# Recognition of a bacterial methionine–tRNA ligase by a minibinder

The target is a bacterial methionine–tRNA ligase, the enzyme that attaches methionine to its tRNA. The sequence used here may represent a single domain.

Target sequence: MPITIDDFKKSEIRVGTVKHAERVPDADKLIRLEVDLGEDNLRQILSGIAEYVEPEELTGRQLLFVTNLESRVIRGLVSNGMLLAGGVGDTFTLLSPQKSVPPGTRVN

The site consists of short strands and adjoining loops, met by a helical minibinder of 87 residues.

Starting binder sequence: SKNFSKEEIEEVVSKLIDKLLEFRELDRKGIEPSKKLVKAISELTLKLKGMSEKELKRIVEKVAKKKGVSDQAEKFGSHIIFALEFQ

Structure prediction before any mutation:
């Protein structure tokens, strides 16, 4: 069932620079990110990608995030956004801008 | 895992919904939740580990209705299921 363009426009997707990434203790699938989205403070975002990537692959990288989701509590931590990634297993991929852009750049 | 009665599970879900309502109100206001609140949500959520998604959704709907927040039941269920997936 297709969605409307108005429904799609409700989401905010922005480029963020990962400033810190680490595995969450006792949560095998979870990586905790601190992300620069051009805001006054870094955002804490949790992502279930630990089985596909090491934290070192993420630090310093620009990735895509949904930035207007309601916050969630996951394993005792607050997540203030969602990392966008594609695929699963052998087809898993991170998604990055083709060139470096200012943190917080809106994806349209 | 512990064996919980239906009544014990409903009590856990009831307490969890109360905490989630508090959390969402703080989030809406831009107020950082206390560590105590975040810990309580996480601990209550973990007590529901091992439940089927169908059973969890059913109990969440039942308890949300009793609390007069049926319109939010899907959001509560989604939050809990998502949090349990990352254990």

Most starting contacts fall between target E70 and V78, a stretch that mixes charged side chains, hydrophobic ones and accessible backbone. Target L30 and G48 lie alongside.

All structures and outcomes here are computed predictions, with no binding measurements behind them. Each mutant is made from the running best and compared with it, and mutation positions always refer to the binder.

## Q to W at position 87

The binder's last residue, Q87, rests against target R75. With tryptophan in its place, predicted affinity increases greatly, and the mutant becomes the running best.

W87 meets the same arginine, and its broad ring probably offers a better surface for that long, flat-tipped side chain. Elsewhere, binder V38 gains contact with target L77, while binder H79 stops packing against target V73.

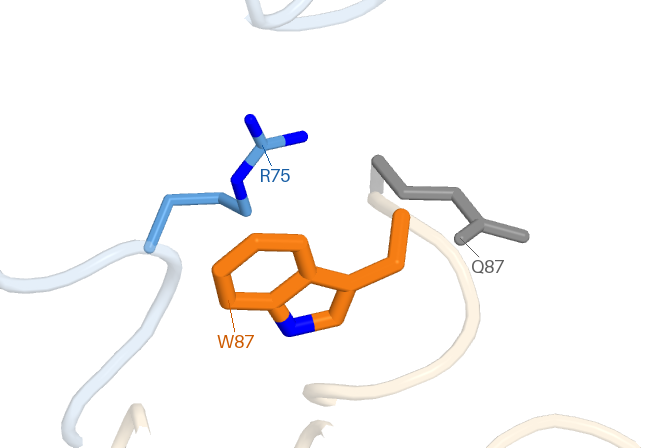
Q to W at position 87 beside target R75, with the old side chain gray, the new one orange and the target blue. The close-ups each come from a single predicted structure, whose polar contacts are dashed; the text counts only contacts that most of the models share.

## D to I at position 27, V to M at 38, F to W at 86

Binder D27 hydrogen-bonds to target S71, V38 covers target V73 and G76 through V78, and F86 lies against target L30, G48 and I74. Replacing all three makes the modelled interaction much weaker.

I27 touches S71 but cannot keep the hydrogen bonds, and M38 loses target L77. W86 spreads onto target L46 and S47. Lost polar pairing may outweigh the added surface, although the three effects cannot be separated.

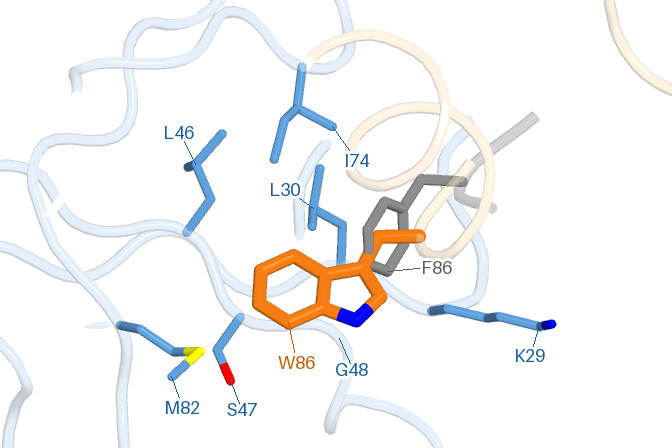
F to W at position 86, near target L30, L46, S47, G48 and I74.

## F to Y at position 23

Tyrosine adds a hydroxyl to binder F23, a helix 1 residue nestled against target S71, R72, V73 and V78. The mutant ranks far worse.

It has no reliable bound position, so its contacts are unknown. Plausibly, the hydroxyl finds neither room nor a hydrogen-bond partner there.

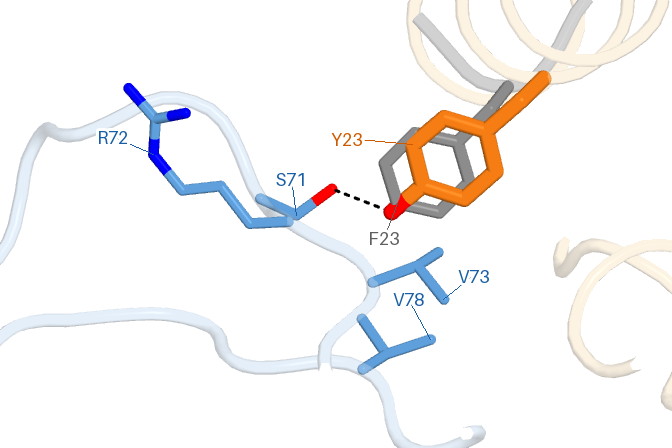
F to Y at position 23, with target S71, R72, V73 and V78.

## F to L at position 23, H to T at 79, W to Q at 87

Three binder rings are removed: F23 from its patch around target V73, H79 from target R72 and the V73 backbone, and W87 from target R75. Predicted affinity decreases.

L23 reaches only target S71, T79 loses the hydrogen bond to V73 and just grazes R72, and Q87 hardly meets R75. The smaller side chains seem to leave the site poorly covered.

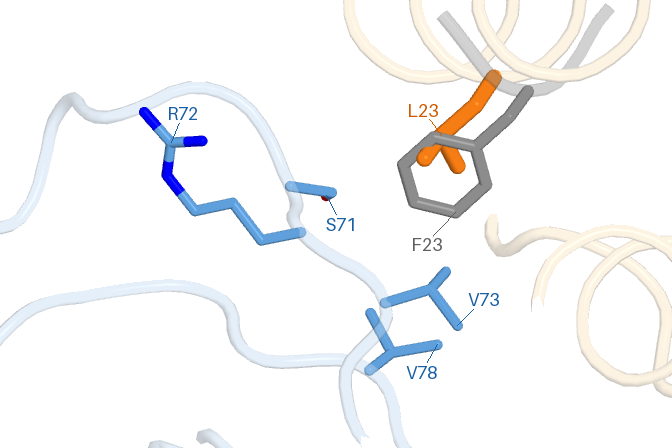
F to L at position 23, with target S71, R72, V73 and V78.

## P to E at position 33

Binder P33 sits in a loop and only brushes target V78. Glutamate here is predicted to be damaging.

E33 finds no lasting partner, and contacts shift elsewhere. Binder D27 loses its hydrogen bonds to target S71, binder F23 leaves V78, and binder R28 approaches the like charge of target R43. Removing proline may alter the loop and thereby the seating of helix 1.

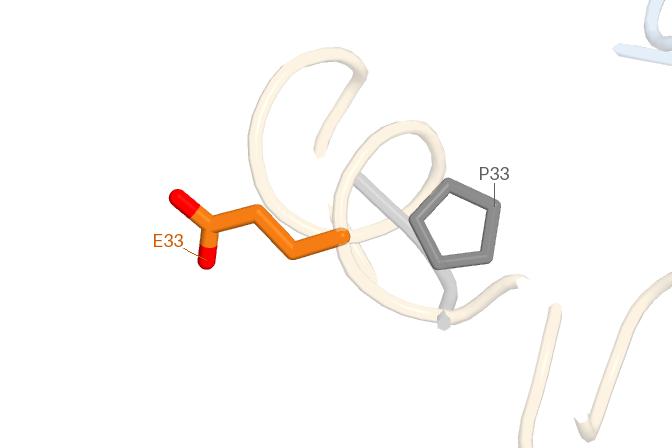
P to E at position 33, with the old binder laid onto the new pose and no target residue near enough to draw.

## V to H at position 38

From helix 2, binder V38 contacts target V73, G76, L77 and V78. With histidine, the modelled interaction gets far weaker.

No dependable arrangement of the complex emerges. A larger, polar ring is probably a poor match for this nonpolar patch.

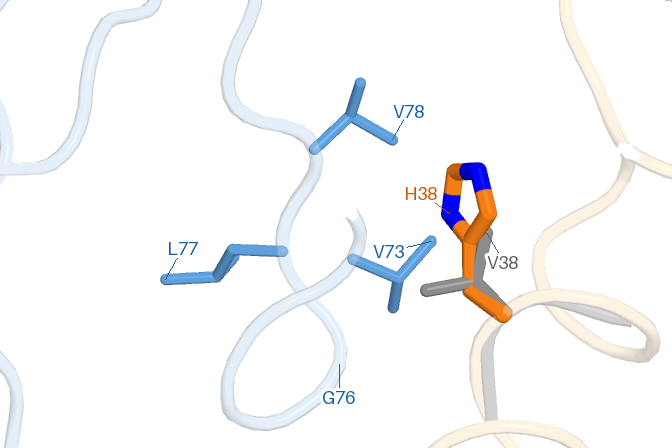
V to H at position 38, facing target V73, G76, L77 and V78.

## S to F at position 42, K to D at 75, F to R at 86

Binder S42 hydrogen-bonds to the backbone of target G76, K75 forms a salt bridge with target E70, and F86 covers target L30, G48 and I74. The triple mutant ranks far worse.

Its placement is uncertain, and each mutation is a suspect. Phenylalanine lacks serine's hydroxyl, aspartate should repel E70, and arginine brings charge to a hydrophobic surface.

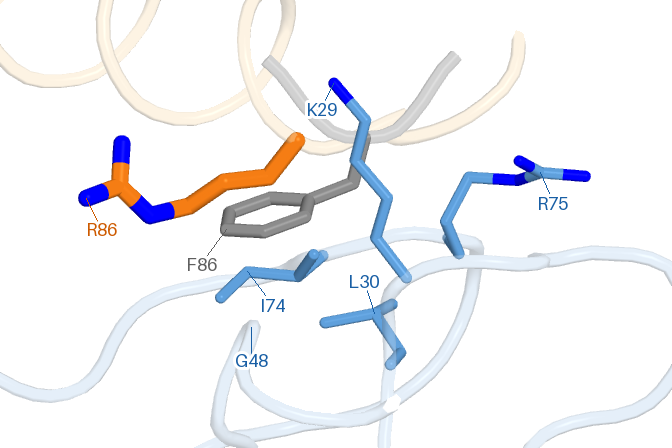
F to R at position 86, laid onto the earlier pose beside target K29, L30, G48, I74 and R75.

## A to I at position 83

Binder A83, on helix 4, makes only glancing contact with target V73. Enlarging it to isoleucine sharply decreases predicted affinity.

The binder can no longer be placed with confidence. Isoleucine may need more room than these surroundings allow.

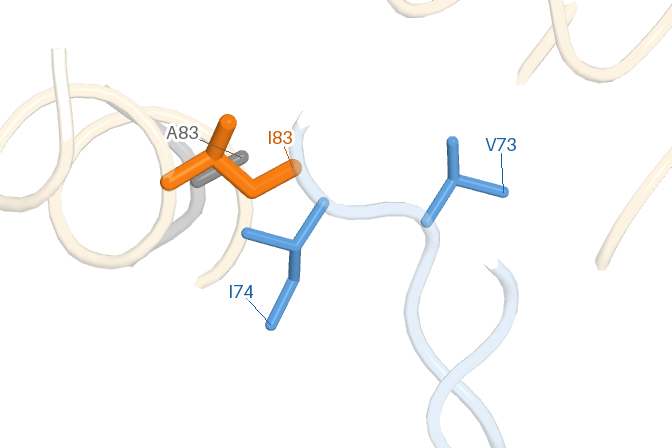
A to I at position 83, next to target V73 and I74.

## R to P at position 24, K to Q at 75, F to V at 86

Binder R24 and K75 both form salt bridges with target E70, while F86 occupies the patch around target L30. Together, their replacements are predicted to be severely damaging.

The bound geometry is unresolved. Likely burdens include the removal of both positive partners for E70, a proline within helix 1, and a valine too short to stand in for the ring.

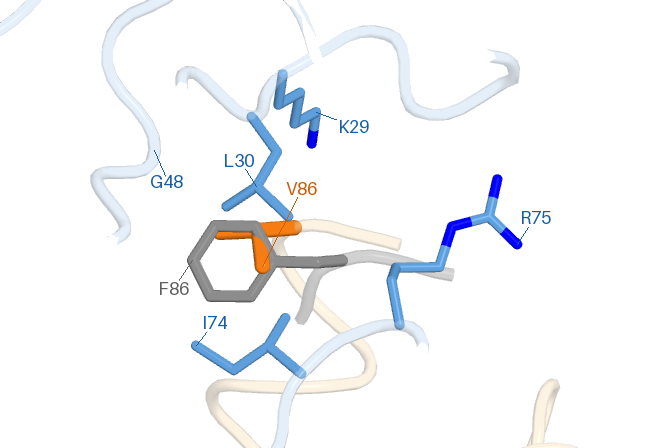
F to V at position 86, with target K29, L30, G48, I74 and R75.

## P to F at position 33, S to T at 42, F to Y at 82

Binder P33 skims target V78, S42 bonds to the backbone of target G76, and F82 lies on target R72 and I74. With these mutations the modelled interaction gets stronger, and all three join W87 in the running best.

F33 packs against target S71 and V78. T42 keeps the hydrogen bond and adds packing on G76, while Y82 keeps the same partners as before. The added contact at positions 33 and 42 may explain the gain, though neither is tested alone.

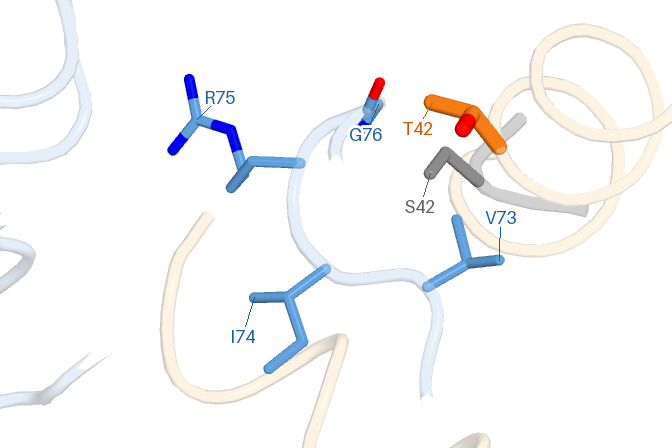
S to T at position 42, beside target V73, I74, R75 and G76.

## T to S at position 42, Y to F at 82, W to Q at 87

Three binder residues revert: T42 at target G76, Y82 at target R72 and I74, and W87 at target R75. The mutant ranks worse.

S42 retains the hydrogen bond without the packing, and F82 keeps both partners. Q87 scarcely reaches the arginine, which also loses packing from binder F86. The decline fits the earlier benefit of W87, but the other reversions may contribute.

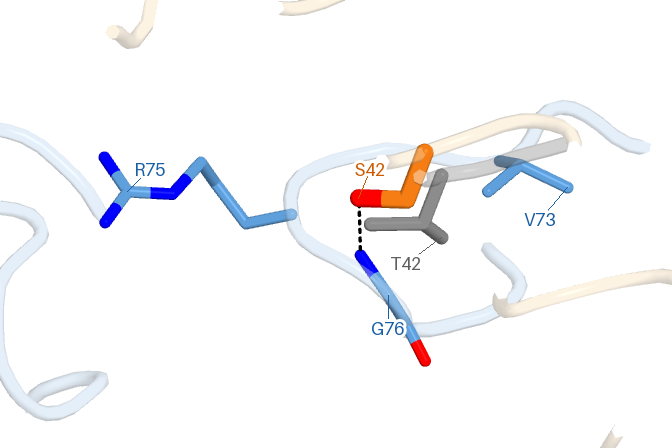
T to S at position 42, beside target V73, R75 and G76.

## F to M at position 23, D to E at 27, K to R at 75

Binder F23 covers target S71 through V73 and V78, D27 bonds to target S71, and K75 pairs with target E70. The combination is predicted to be tolerated, ranking about level, and is not carried forward.

M23 makes only faint contact. E27 preserves the S71 hydrogen bonds, binder R75 preserves the salt bridge, and both pack against E70. These longer polar side chains may offset the missing ring.

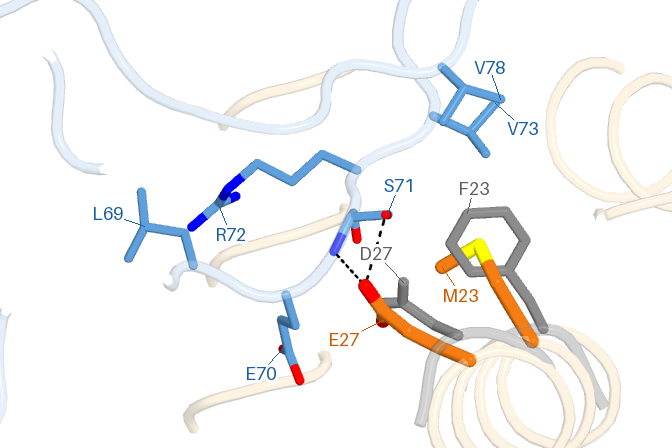
D to E at position 27 and F to M at position 23, with target E70 through V73 and V78.

## D to E at position 27, F to P at 33, T to Y at 42

Binder D27 and F33 both meet target S71, F33 also touches target V78, and T42 bonds to the backbone of target G76. Predicted affinity decreases steeply in this mutant.

E27 maintains the hydrogen bonds, but P33 gives up most of the loop's contact. Y42 leans on target R75 and G76 without the backbone bond, and binder H79 loses its bond to target V73. The mutations at 33 and 42 therefore look the likelier causes.

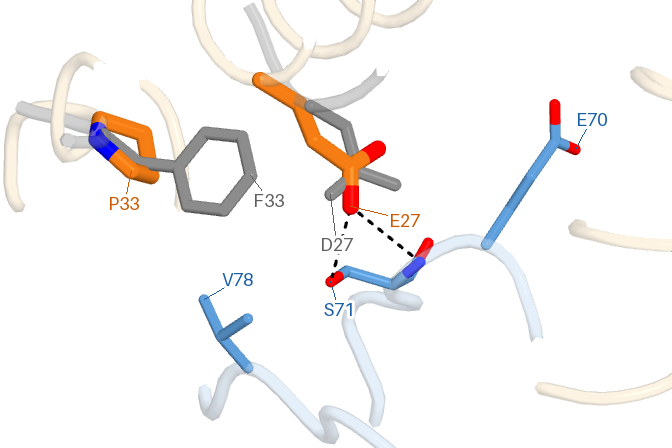
D to E at position 27 and F to P at position 33, with target E70, S71 and V78.

## T to Y at position 42, H to S at 79, W to Q at 87

Binder T42 and H79 hold the target backbone at G76 and V73, respectively, and W87 covers target R75. After these replacements, the modelled interaction gets weaker.

Both hydrogen bonds disappear. Y42 still touches target R75 and G76, but S79 and Q87 barely reach the target, and binder S78 loses its bonds to target R72. Tyrosine's bulk apparently cannot repay these losses.

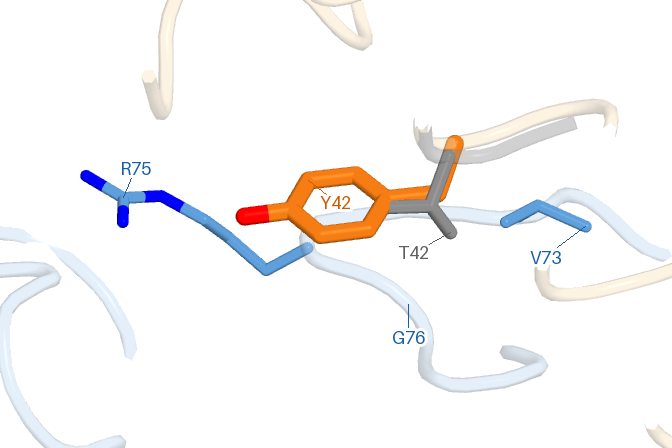
T to Y at position 42, near target V73, R75 and G76.

## F to Y at position 23, S to Q at 78, H to W at 79

Binder F23 and H79 both contact target R72 and V73, and binder S78 hydrogen-bonds to R72. Enlarging all three gives a mutant that ranks far worse.

The prediction settles on no trustworthy complex. Y23 was already very damaging alone and could suffice here, so little can be concluded about Q78 or W79.

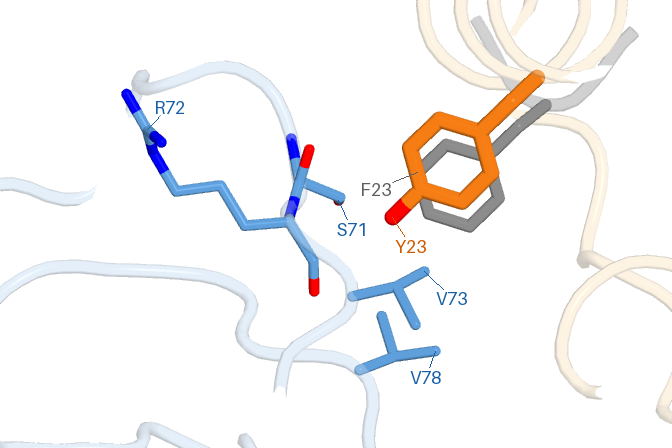
F to Y at position 23, among target S71, R72, V73 and V78.

## Y to L at position 82

Leucine replaces binder Y82, which lies across target R72 and I74. Predicted affinity is essentially unchanged, and the running best keeps tyrosine.

L82 reaches both partners, although the backbone of binder S78 loses a hydrogen bond to R72. Hydrophobic bulk seems sufficient here without an aromatic ring.

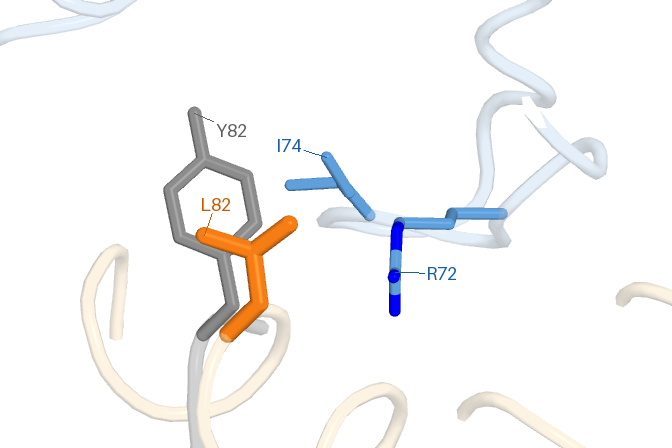
Y to L at position 82, against target R72 and I74.

## T to V at position 42, A to P at 83, F to I at 86

Binder T42 bonds to target G76, A83 grazes target V73, and F86 now contacts target K29, L30, G48, I74 and R75. This set of mutations is predicted to be highly damaging.

No pose is firm enough to read contacts from. Valine lacks the bonding hydroxyl, proline may distort helix 4, and isoleucine may cover less than the ring does.

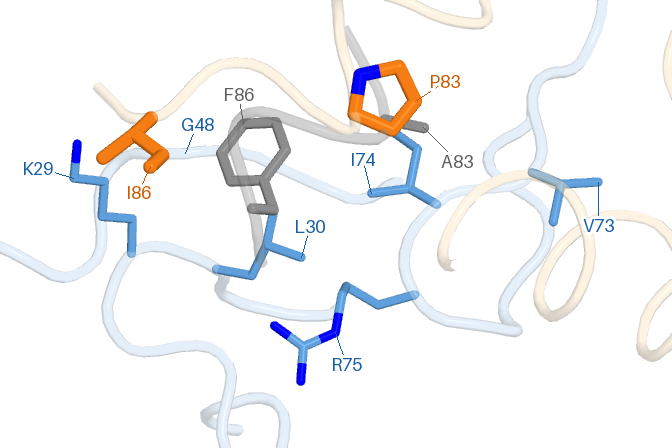
F to I at position 86 and A to P at position 83, laid onto the earlier pose near target L30, G48, V73, I74 and R75.

## K to I at position 75, Y to R at 82, F to M at 86

Along helix 4, binder K75 pairs with target E70, Y82 rests on target R72 and I74, and F86 fills the patch around target L30. The modelled interaction becomes much weaker when all three change.

I75 cannot form the salt bridge, R82 only brushes the like-charged R72, and M86 retains just L30 and I74. The cost is probably spread along the helix.

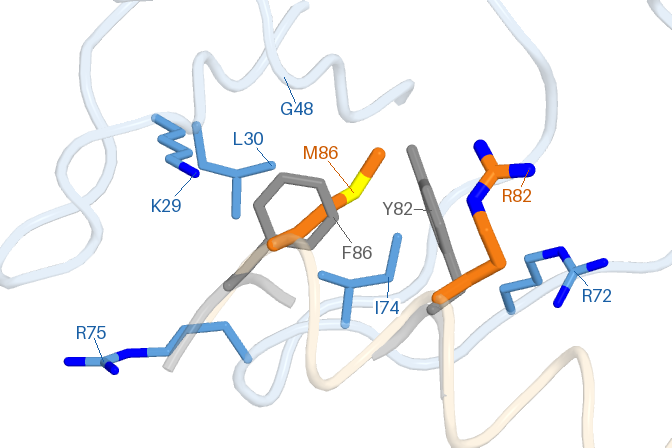
F to M at position 86 and Y to R at position 82, with target L30, G48, R72, I74 and R75.

## K to R at position 75, H to Y at 79, A to V at 83

Binder K75 forms a salt bridge with target E70, H79 engages target R72 and the V73 backbone, and A83 hardly touches target V73. The mutant ranks better and becomes the running best.

Binder R75 and Y79 preserve their predecessors' interactions, while V83 packs against target V73 and I74. Binder S78 loses its bonds to R72, and binder Y82 leaves I74. Valine may fill a space too tight for isoleucine, but its neighbours have also changed, so it cannot take sole credit.

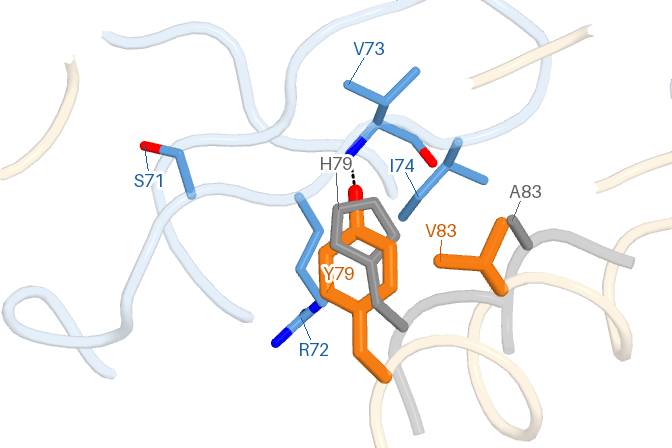
H to Y at position 79 and A to V at position 83, along target S71 through I74.

## The resulting binder

This last mutant is the best overall, ranking far better than the start and having a confidently predicted interface. Its new residues are F33, T42, R75, Y79, Y82, V83 and W87.

Final binder sequence: SKNFSKEEIEEVVSKLIDKLLEFRELDRKGIEFSKKLVKAITELTLKLKGMSEKELKRIVEKVAKKKGVSDQAERFGSYIIYVLEFW

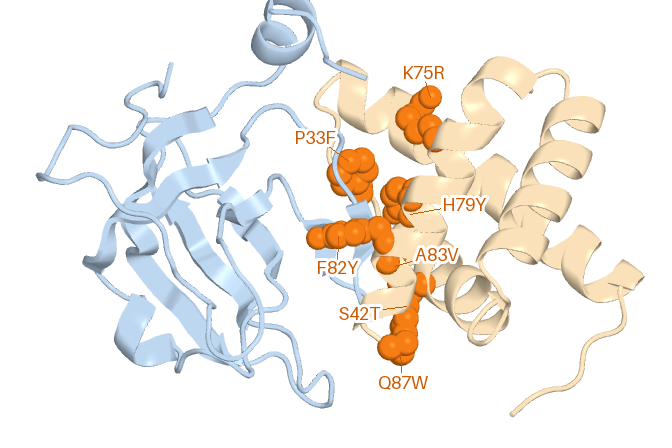
The final complex, with the target pale blue, the binder pale orange and side chains that differ from the start as orange spheres.

## What this target wants from a binder

The predictions favor closely fitted hydrophobic cover around target V73 and I74, supplied by binder F23, V38, I41, V83 and F86, with F86 extending to target L30 and G48. They also favor tryptophan at binder position 87 against target R75, the only gain traced to a single mutation. Phenylalanine at binder position 33 adds contact with target V78, and position 82 accepts leucine as well as a ring.

Polar anchors surround this cover. The favored binder has positive residues at 24 and 75 for target E70, a carboxylate at 27 for target S71, and a small hydroxyl-bearing residue at 42 for the backbone of target G76. At 79, a ring capable of hydrogen bonding serves both target R72 and the V73 backbone.

Single mutations in the binder argue against tyrosine at 23, glutamate at 33, histidine at 38 and isoleucine at 83. With less certainty, because the mutations come in groups, the predictions also disfavor prolines within helices, bulky rings at 42, small residues at 79, loss of positive charge at 75, and every tested replacement of F86.